A minibinder against a Methanobrevibacter DUF2283 protein

A histidine sits between two aspartates on a loop of the target, a DUF2283 domain-containing protein from Methanobrevibacter. Beside it lie strands that present aromatic rings among many acidic side chains. This is the surface facing our binder, a helical miniprotein of 65 residues.

Target sequence: MKSKETMNIDYDHDHDILFVSLDDEVYKDYDYSEFLNDSVSIDFTKKNRPVGVEIANASKQFKTEKVNFHNILSGDINIKINKKTIMLTVSLLVEIRNGSIHLNPIKVEQDNLLNIPNIETNGVIA

Starting binder: MTAKELTKEIKQAIREVRAAMKEDPDLTDEERQAFQDLLSLLFEALELVGQGNVEIAEALFEAVQ

Structure prediction before any mutation:
Amino acid sequence: MKSKETMNIDYDHDHDILFVSLDDEVYKDYDYSEFLNDSVSIDFTKKNRPVGVEIANASKQFKTEKVNFHNILSGDINIKINKKTIMLTVSLLVEIRNGSIHLNPIKVEQDNLLNIPNIETNGVIA
Amino acid sequence: MTAKELTKEIKQAIREVRAAMKEDPDLTDEERQAFQDLLSLLFEALELVGQGNVEIAEALFEAVQ
Repeated sequence: MKSKETMNIDYDHDHDILFVSLDDEVYKDYDYSEFLNDSVSIDFTKKNRPVGVEIANASKQFKTEKVNFHNILSGDINIKINKKTIMLTVSLLVEIRNGSIHLNPIKVEQDNLLNIPNIETNGVIA
Repeated sequence: MTAKELTKEIKQAIREVRAAMKEDPDLTDEERQAFQDLLSLLFEALELVGQGNVEIAEALFEAVQ
């Protein structure tokens, strides 16, 4: 039950937004989004499969400079949904001039108003 | 339209604009700036939905279509 899915990540520097998603063949089934706060949303299929994450104000949330999103070396995304909460954790390793740095992870949660069964999704950015 | 329906429409529009920008290598600086300006308005509409300001978000989204 702890399989990891490869996710793609793209950064819009001008707008400071990270886009995280499964491959297009899966993301095409996107049906609805849930906002965890005014800056972070999770995209789901009609069958409640998480297929994407959008993180606005990314430099502020990760407490880093926008330039550090130019080369994301790896990352881990965890989405955990139970009866009470939807929780997202994102950890990124990025390239900097003198090597690499782990950004401060983000953890965002909200009440689960979706009445979805328990789900845990683990994604990796490679 | 509902907050969920509006969110879906805005995100689909954003995806279409970003794809158009990536698929056209011959964009002039003026064309690229126009796409960036459109993206800025779409992201603003999306932020408004996330804040619960659905009516304002819908008005903005309709204005950019």

Every structure and binding outcome here is computed, and nothing has been measured. Each variant is made from the best design so far, called the parent, and is compared with it. Changes are always to the binder.

At the start, the binder's first helix offers Lys4, Lys8, Lys11, Arg15, Arg18 and Lys22 to the target's acids, while Thr7 and Ile14 rest on the target's Phe35 and Phe19, respectively. From the second helix, Ser40 hydrogen-bonds to the target's loop histidine, His15, Phe43 lies against the target's His15, Ile17 and Phe19, and Leu46 meets its Phe35.

Arg15Leu, in the first helix, leaves the binder's predicted hold on the target far looser. The arginine forms a salt bridge with the target's Asp24 and lies against its Tyr27. Leucine is shorter and uncharged, so it cannot pair with an acid, which may be the problem. The variant has no reliable pose from which to read new contacts, and Arg15 stays.

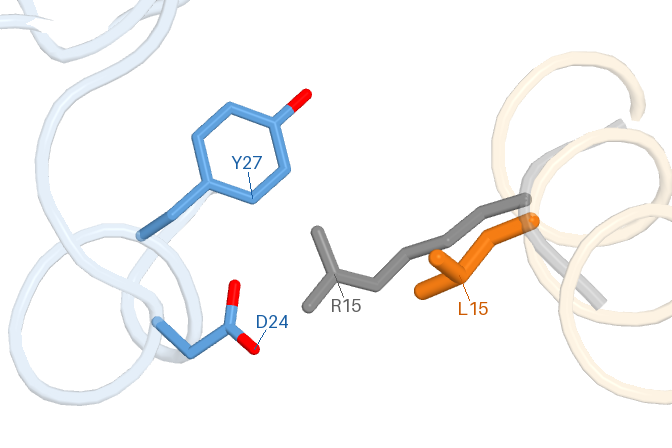
Arg15Leu laid onto the parent's pose near the target's Asp24 and Tyr27, with the old side chain in gray, the new one in orange and target residues in blue. These views use one predicted model apiece and draw its polar contacts as dashes; the text goes by what most predictions agree on, which may be fewer bonds.

For Arg18His, one turn along, the computed outcome is negative for binding. Arginine pairs with the target's Asp10 and rests on its Phe19. Histidine keeps the Phe19 contact but trades the salt bridge for a hydrogen bond to the target's Asp12, and the binder's Leu46 loses touch with the target's Phe35. The small ring apparently offers too little to replace the arginine, so the parent stands.

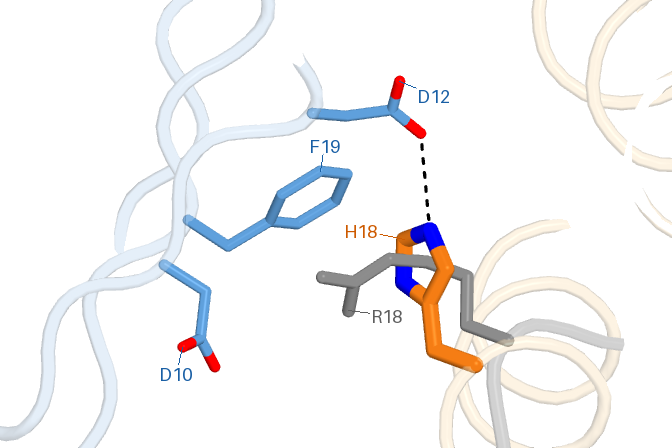
Arg18His with the target's Asp10, Asp12 and Phe19.

With Gln36Asn and Gln51Arg, both in the second helix, the modelled interaction is reinforced. Gln36 only grazes the target's Asp14 and His15, whereas the shorter asparagine hydrogen-bonds to Asp14 and makes a backbone hydrogen bond with His15. Gln51 has no lasting partner, but arginine lies against the target's Asp38 and forms a salt bridge with it. Either change could account for the gain, and both go into the new parent.

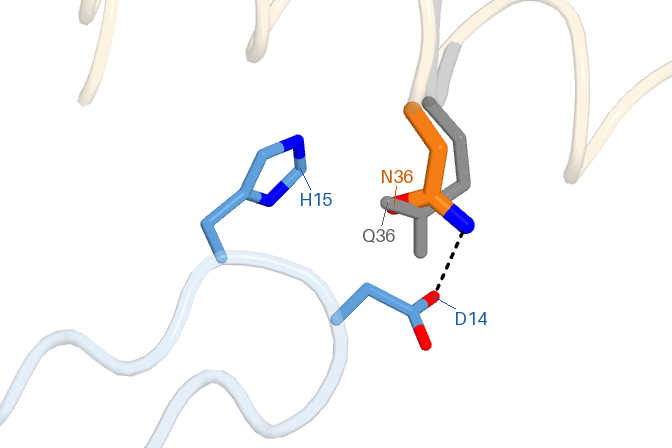
Gln36Asn beside the target's Asp14 and His15.

Lys8Ile with Asn36Gln is a large predicted setback. In the first helix, isoleucine still touches the target's Tyr30 and Asp31 but lacks the lysine's salt bridge to Asp31. Restoring glutamine at 36 gives up the hydrogen bonds to the target's loop, and the binder's Leu39 comes away from the target's His15. Polar contacts vanish at separate places, so the blame cannot be divided, and neither change is kept.

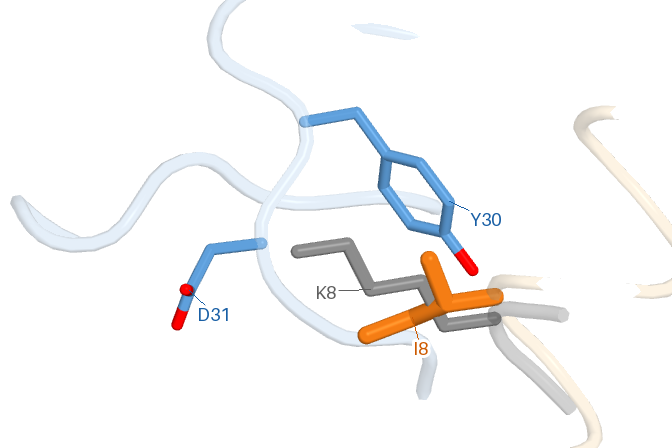
Lys8Ile against the target's Tyr30 and Asp31.

Following Arg18Val and Lys22Glu, the binder is expected to bind much less tightly. Both original side chains pair with the target's Asp10, and neither replacement holds a contact. Valine is probably too short to reach, while glutamate brings negative charge toward an acid. The binder's Lys11, Ile14 and Asn36 also lose contacts, and the pair is discarded.

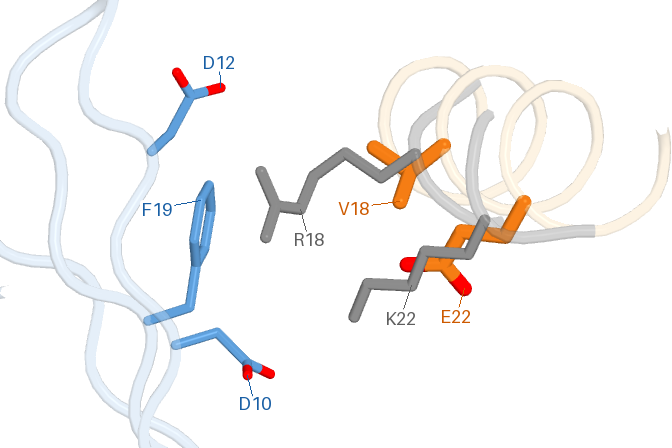
Arg18Val and Lys22Glu near the target's Asp10, Asp12 and Phe19.

The predicted affinity with Arg18Tyr roughly equals the parent's. Tyrosine keeps the contact with the target's Phe19, and both hydrogen-bonds to and lies against its Asp12. The salt bridges from positions 18 and 22 to the target's Asp10 disappear, as does some packing by the binder's Lys11 and Ile14. Charge at 18 is evidently dispensable, and tyrosine's larger ring may compensate where histidine's does not. With no gain, arginine stays.

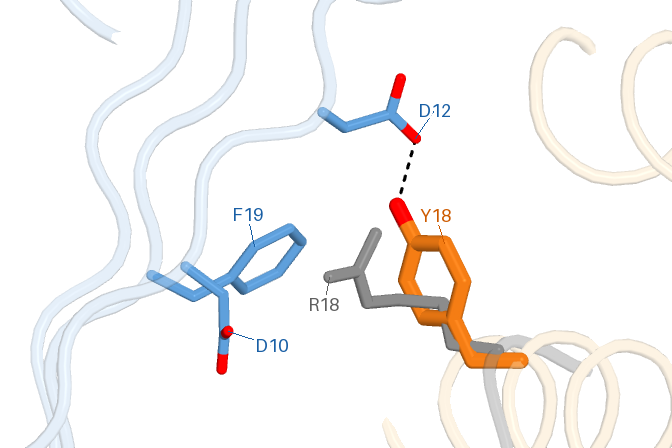
Arg18Tyr with the target's Asp10, Asp12 and Phe19.

Thr7Gly with Arg18Asn loosens the modelled hold greatly. Glycine has no side chain to take over threonine's contact with the target's Phe35, and it tends to destabilize helices. Asparagine leaves the target's Asp10 and Phe19 and only brushes its Asp38, with the whole binder now in a different pose. Weakening both ends of the first helix's contact strip may have let it shift. The parent is retained.

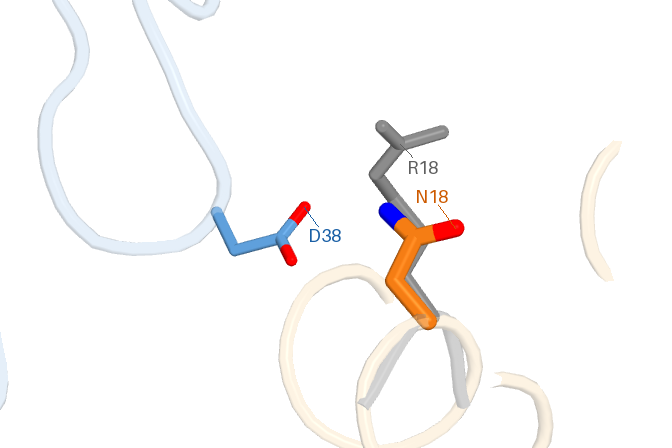
Arg18Asn near the target's Asp38, with the old binder laid onto the new pose.

Ser40His and Val49Tyr, in the second helix, compute as unfavorable for binding. Histidine keeps serine's backbone hydrogen bond with the target's His15 but loses the additional hydrogen bond to that residue. Tyrosine settles on the target's Phe35, which valine scarcely reaches, while the binder's Leu46 loses its own contact with that ring. The tyrosine may simply displace a neighbor, though either change could be responsible, and both are dropped.

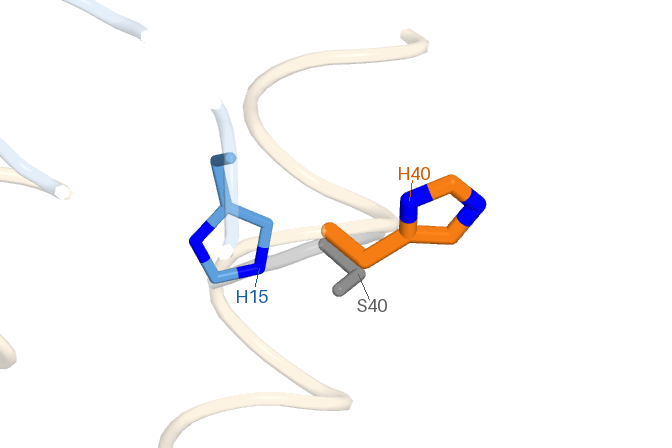
Ser40His beside the target's His15.

Leu46Val leaves the predicted interaction essentially undisturbed. Like leucine, valine rests on the target's Phe35 from the second helix, suggesting that this spot accepts nonpolar side chains of somewhat different sizes. The parent keeps its leucine.

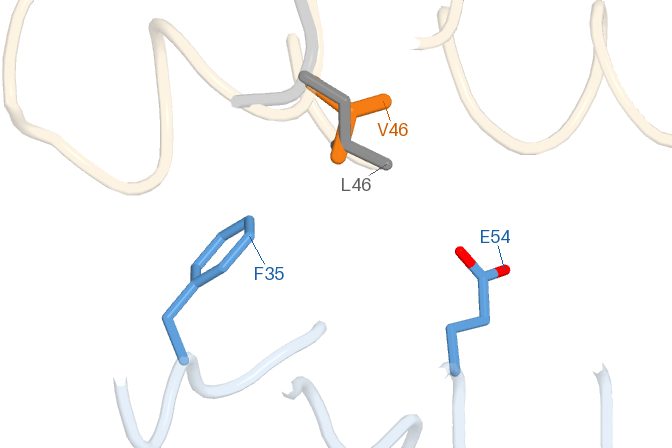
Leu46Val with the target's Phe35 and Glu54.

Lys4Arg with Arg18Asn is a computed setback. Lys4 pairs with the target's Glu34 and hydrogen-bonds to the backbone of its Ser33, whereas arginine turns to the target's Asp31 and Tyr32. Asn18 loses the salt bridge to the target's Asp10 and hardly touches its Phe19, and the binder's Lys11 no longer lies against the target's Glu54. This fits a need for reach at 18, although the change at 4 may contribute. Neither is carried forward.

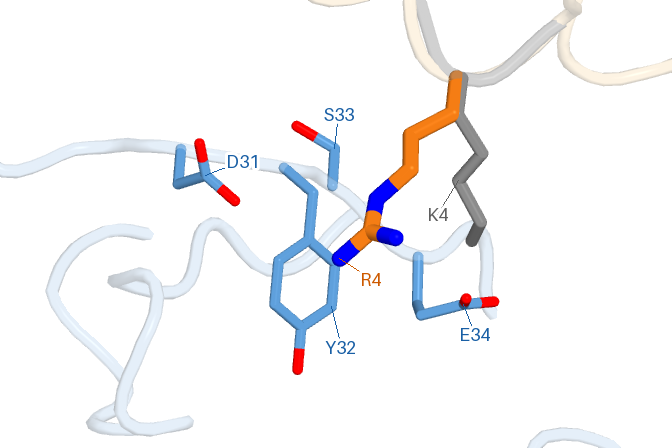
Lys4Arg among the target's Asp31, Tyr32, Ser33 and Glu34.

After Gly50Ala, the binder is predicted to bind more tightly. Glycine, in the second helix, sits just at the edge of contact with the target's Phe35 and Asp38, and alanine's methyl group packs against both. It probably fills a small gap, and alanine also favors a helix more than glycine does. This change comes alone, so it earns the credit, and the variant becomes the parent.

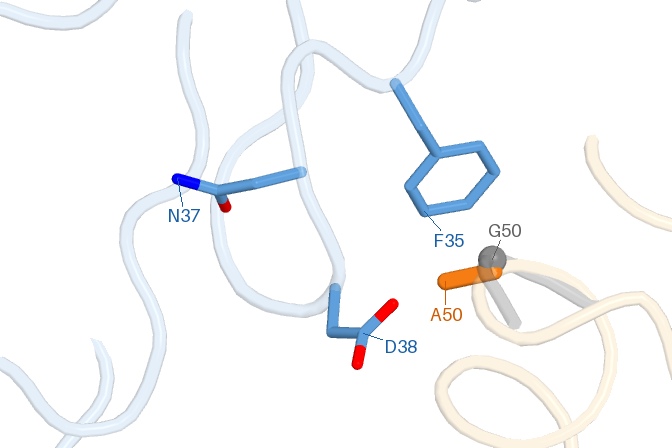
Gly50Ala beside the target's Phe35, Asn37 and Asp38.

The expected affinity with Ser40Thr about matches the parent's. Threonine retains a hydroxyl and reproduces serine's hydrogen bonding to the target's His15, so its extra methyl group seems to be tolerated. Elsewhere the binder's Arg15 regains a salt bridge to the target's Asp24, without evident benefit. Serine stays.

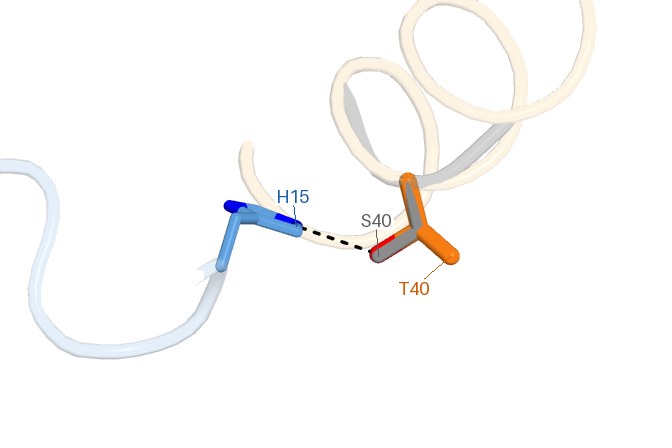
Ser40Thr beside the target's His15.

Lys11Asn and Asn36Phe leave the predicted grip far weaker. Lys11, in the middle of the first helix, forms salt bridges with the target's Asp43 and Glu54, hydrogen-bonds to its Ser33 and Ser41, and lies along its Tyr30. A short, neutral asparagine is unlikely to serve that network, and phenylalanine's ring cannot replace Asn36's hydrogen bond to the target's Asp14. No dependable pose emerges, so these explanations rest on the old contacts. Both changes are rejected.

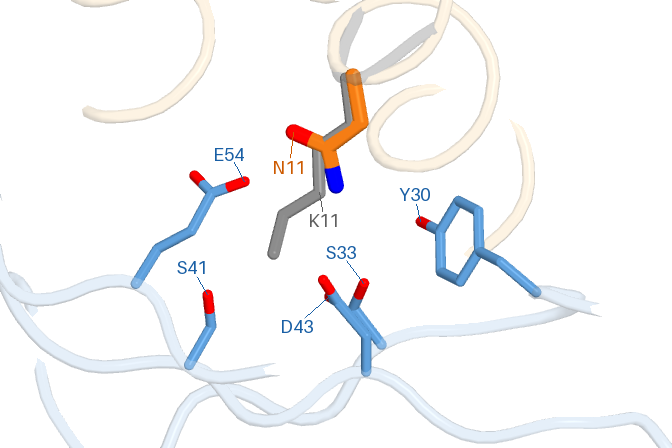
Lys11Asn laid onto the parent's pose among the target's Tyr30, Ser33, Ser41, Asp43 and Glu54.

For Gln12Leu with Glu47Ile, the computed outcome is flat. Leucine, in the first helix, reaches the target's Tyr30, where glutamine has no steady contact. Position 47, in the second helix, stays clear of the target with either side chain. An added nonpolar contact does not necessarily improve a design, and the parent stands.

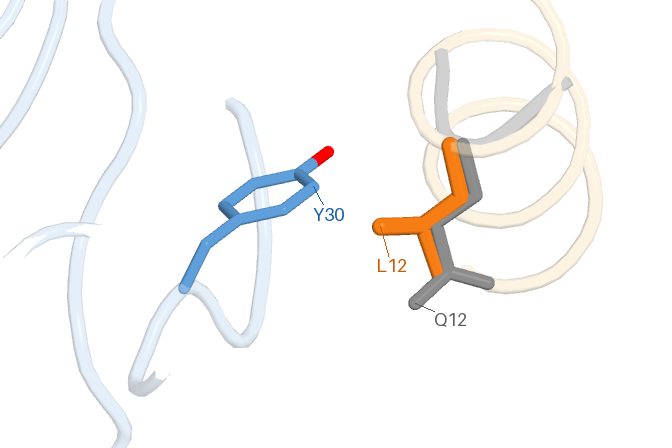
Gln12Leu next to the target's Tyr30.

Glu23Asn, at the end of the first helix, makes no real difference to the modelled interaction. Neither side chain engages the target, which probably explains why removing the charge matters so little. The binder's Asn36 shifts its packing from the target's His15 to Asp14, and the change is not adopted.

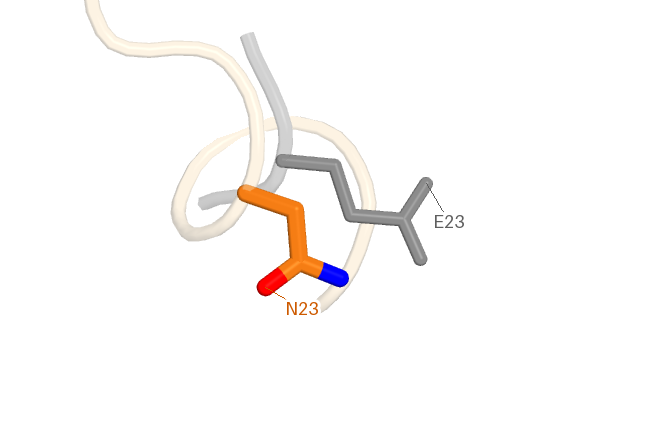
Glu23Asn, with no target residue close enough to draw.

Ile56Glu is a neutral change in the prediction. It lies in the third helix, where neither isoleucine nor glutamate contacts the target. The new negative charge is presumably too far from the target's acids to be felt, and isoleucine remains.

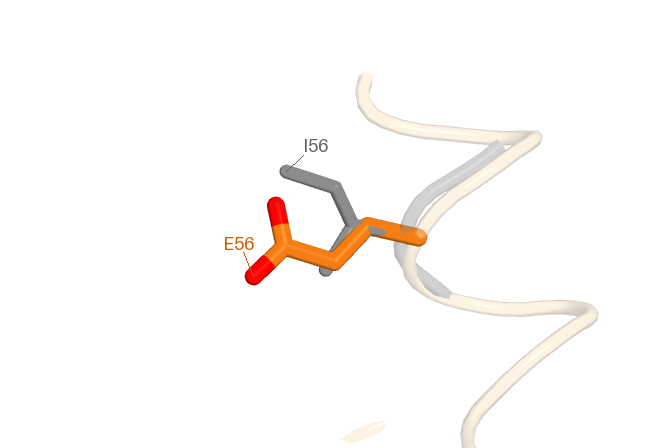
Ile56Glu, with no target residue near enough to show.

With Gln12Leu and Ala34Glu, the binder should, by prediction, bind about as tightly as the parent. Leucine again finds the target's Tyr30, while position 34, in the second helix, has no partner before or after. Seeing this result in different company suggests that the leucine contact adds little. Neither change is kept.

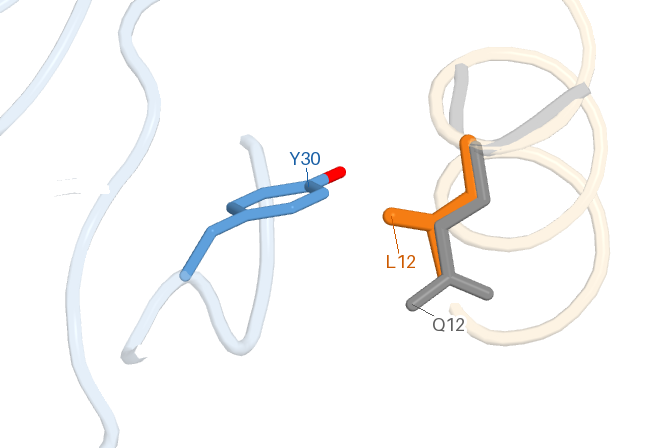
Gln12Leu against the target's Tyr30.

The computed affinity with Asp24Asn and Ser40Thr is level with the parent's. The binder's position 24 lies in a loop and makes no lasting target contact as either acid or amide. Threonine once more preserves the hydrogen bonding to the target's His15, so the interface is much the same and the parent is unchanged.

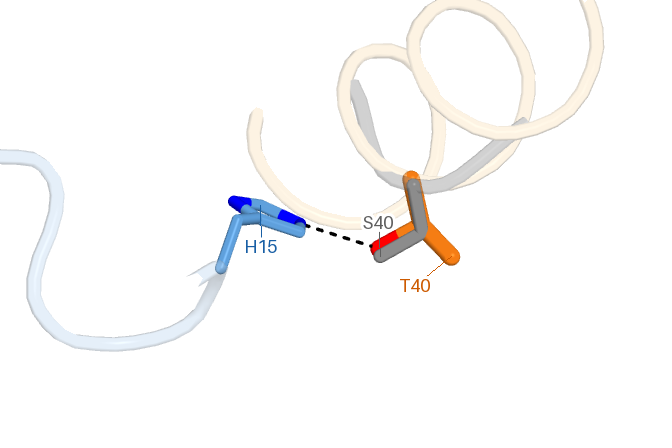
Ser40Thr with the target's His15.

The best design overall is the Gly50Ala variant, which also carries Gln36Asn and Gln51Arg. Its predicted binding is far better than that of the starting design, and its interface is modelled with confidence.

Final binder: MTAKELTKEIKQAIREVRAAMKEDPDLTDEERQAFNDLLSLLFEALELVARGNVEIAEALFEAVQ

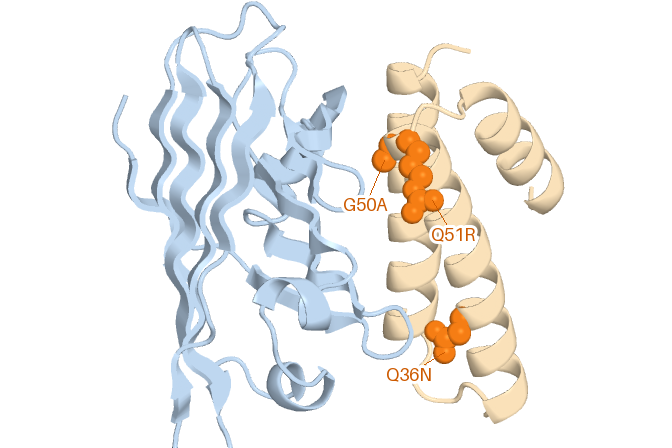
The final complex, with the target in pale blue, the binder in pale orange and side chains that differ from the start as orange spheres.

The predictions favor a binder that meets this target's acids with long, positive side chains from the first helix. The clearest case is Arg15, which in the final design engages the target's Tyr27 and Asp43. Lys11 has the richest network, centered on the target's Asp43 and Glu54, while Lys4, Lys8 and Lys22 pair with its Glu34, Asp31 and Asp10, although these lysines were only changed alongside other residues. Position 18 appears to need a large side chain that covers the target's Phe19 and reaches a nearby aspartate, with arginine and tyrosine both serving.

On the second helix, the predictions favor small polar residues at the target's His15 loop, asparagine at 36 and serine or threonine at 40, together with arginine at 51 facing the target's Asp38. Modest side chains suit the target's Phe35: threonine at 7, leucine or valine at 46, and alanine over glycine at 50. The binder's Ile14 and Phe43 cover the target's Phe19 but were never varied. The substitutions tried at 12, 23, 24, 34, 47 and 56 matter little. What the models suggest avoiding is replacing the first helix's basic residues with shorter neutral or acidic ones and, less certainly, putting bulky rings beside the target's His15 loop or crowding its Phe35.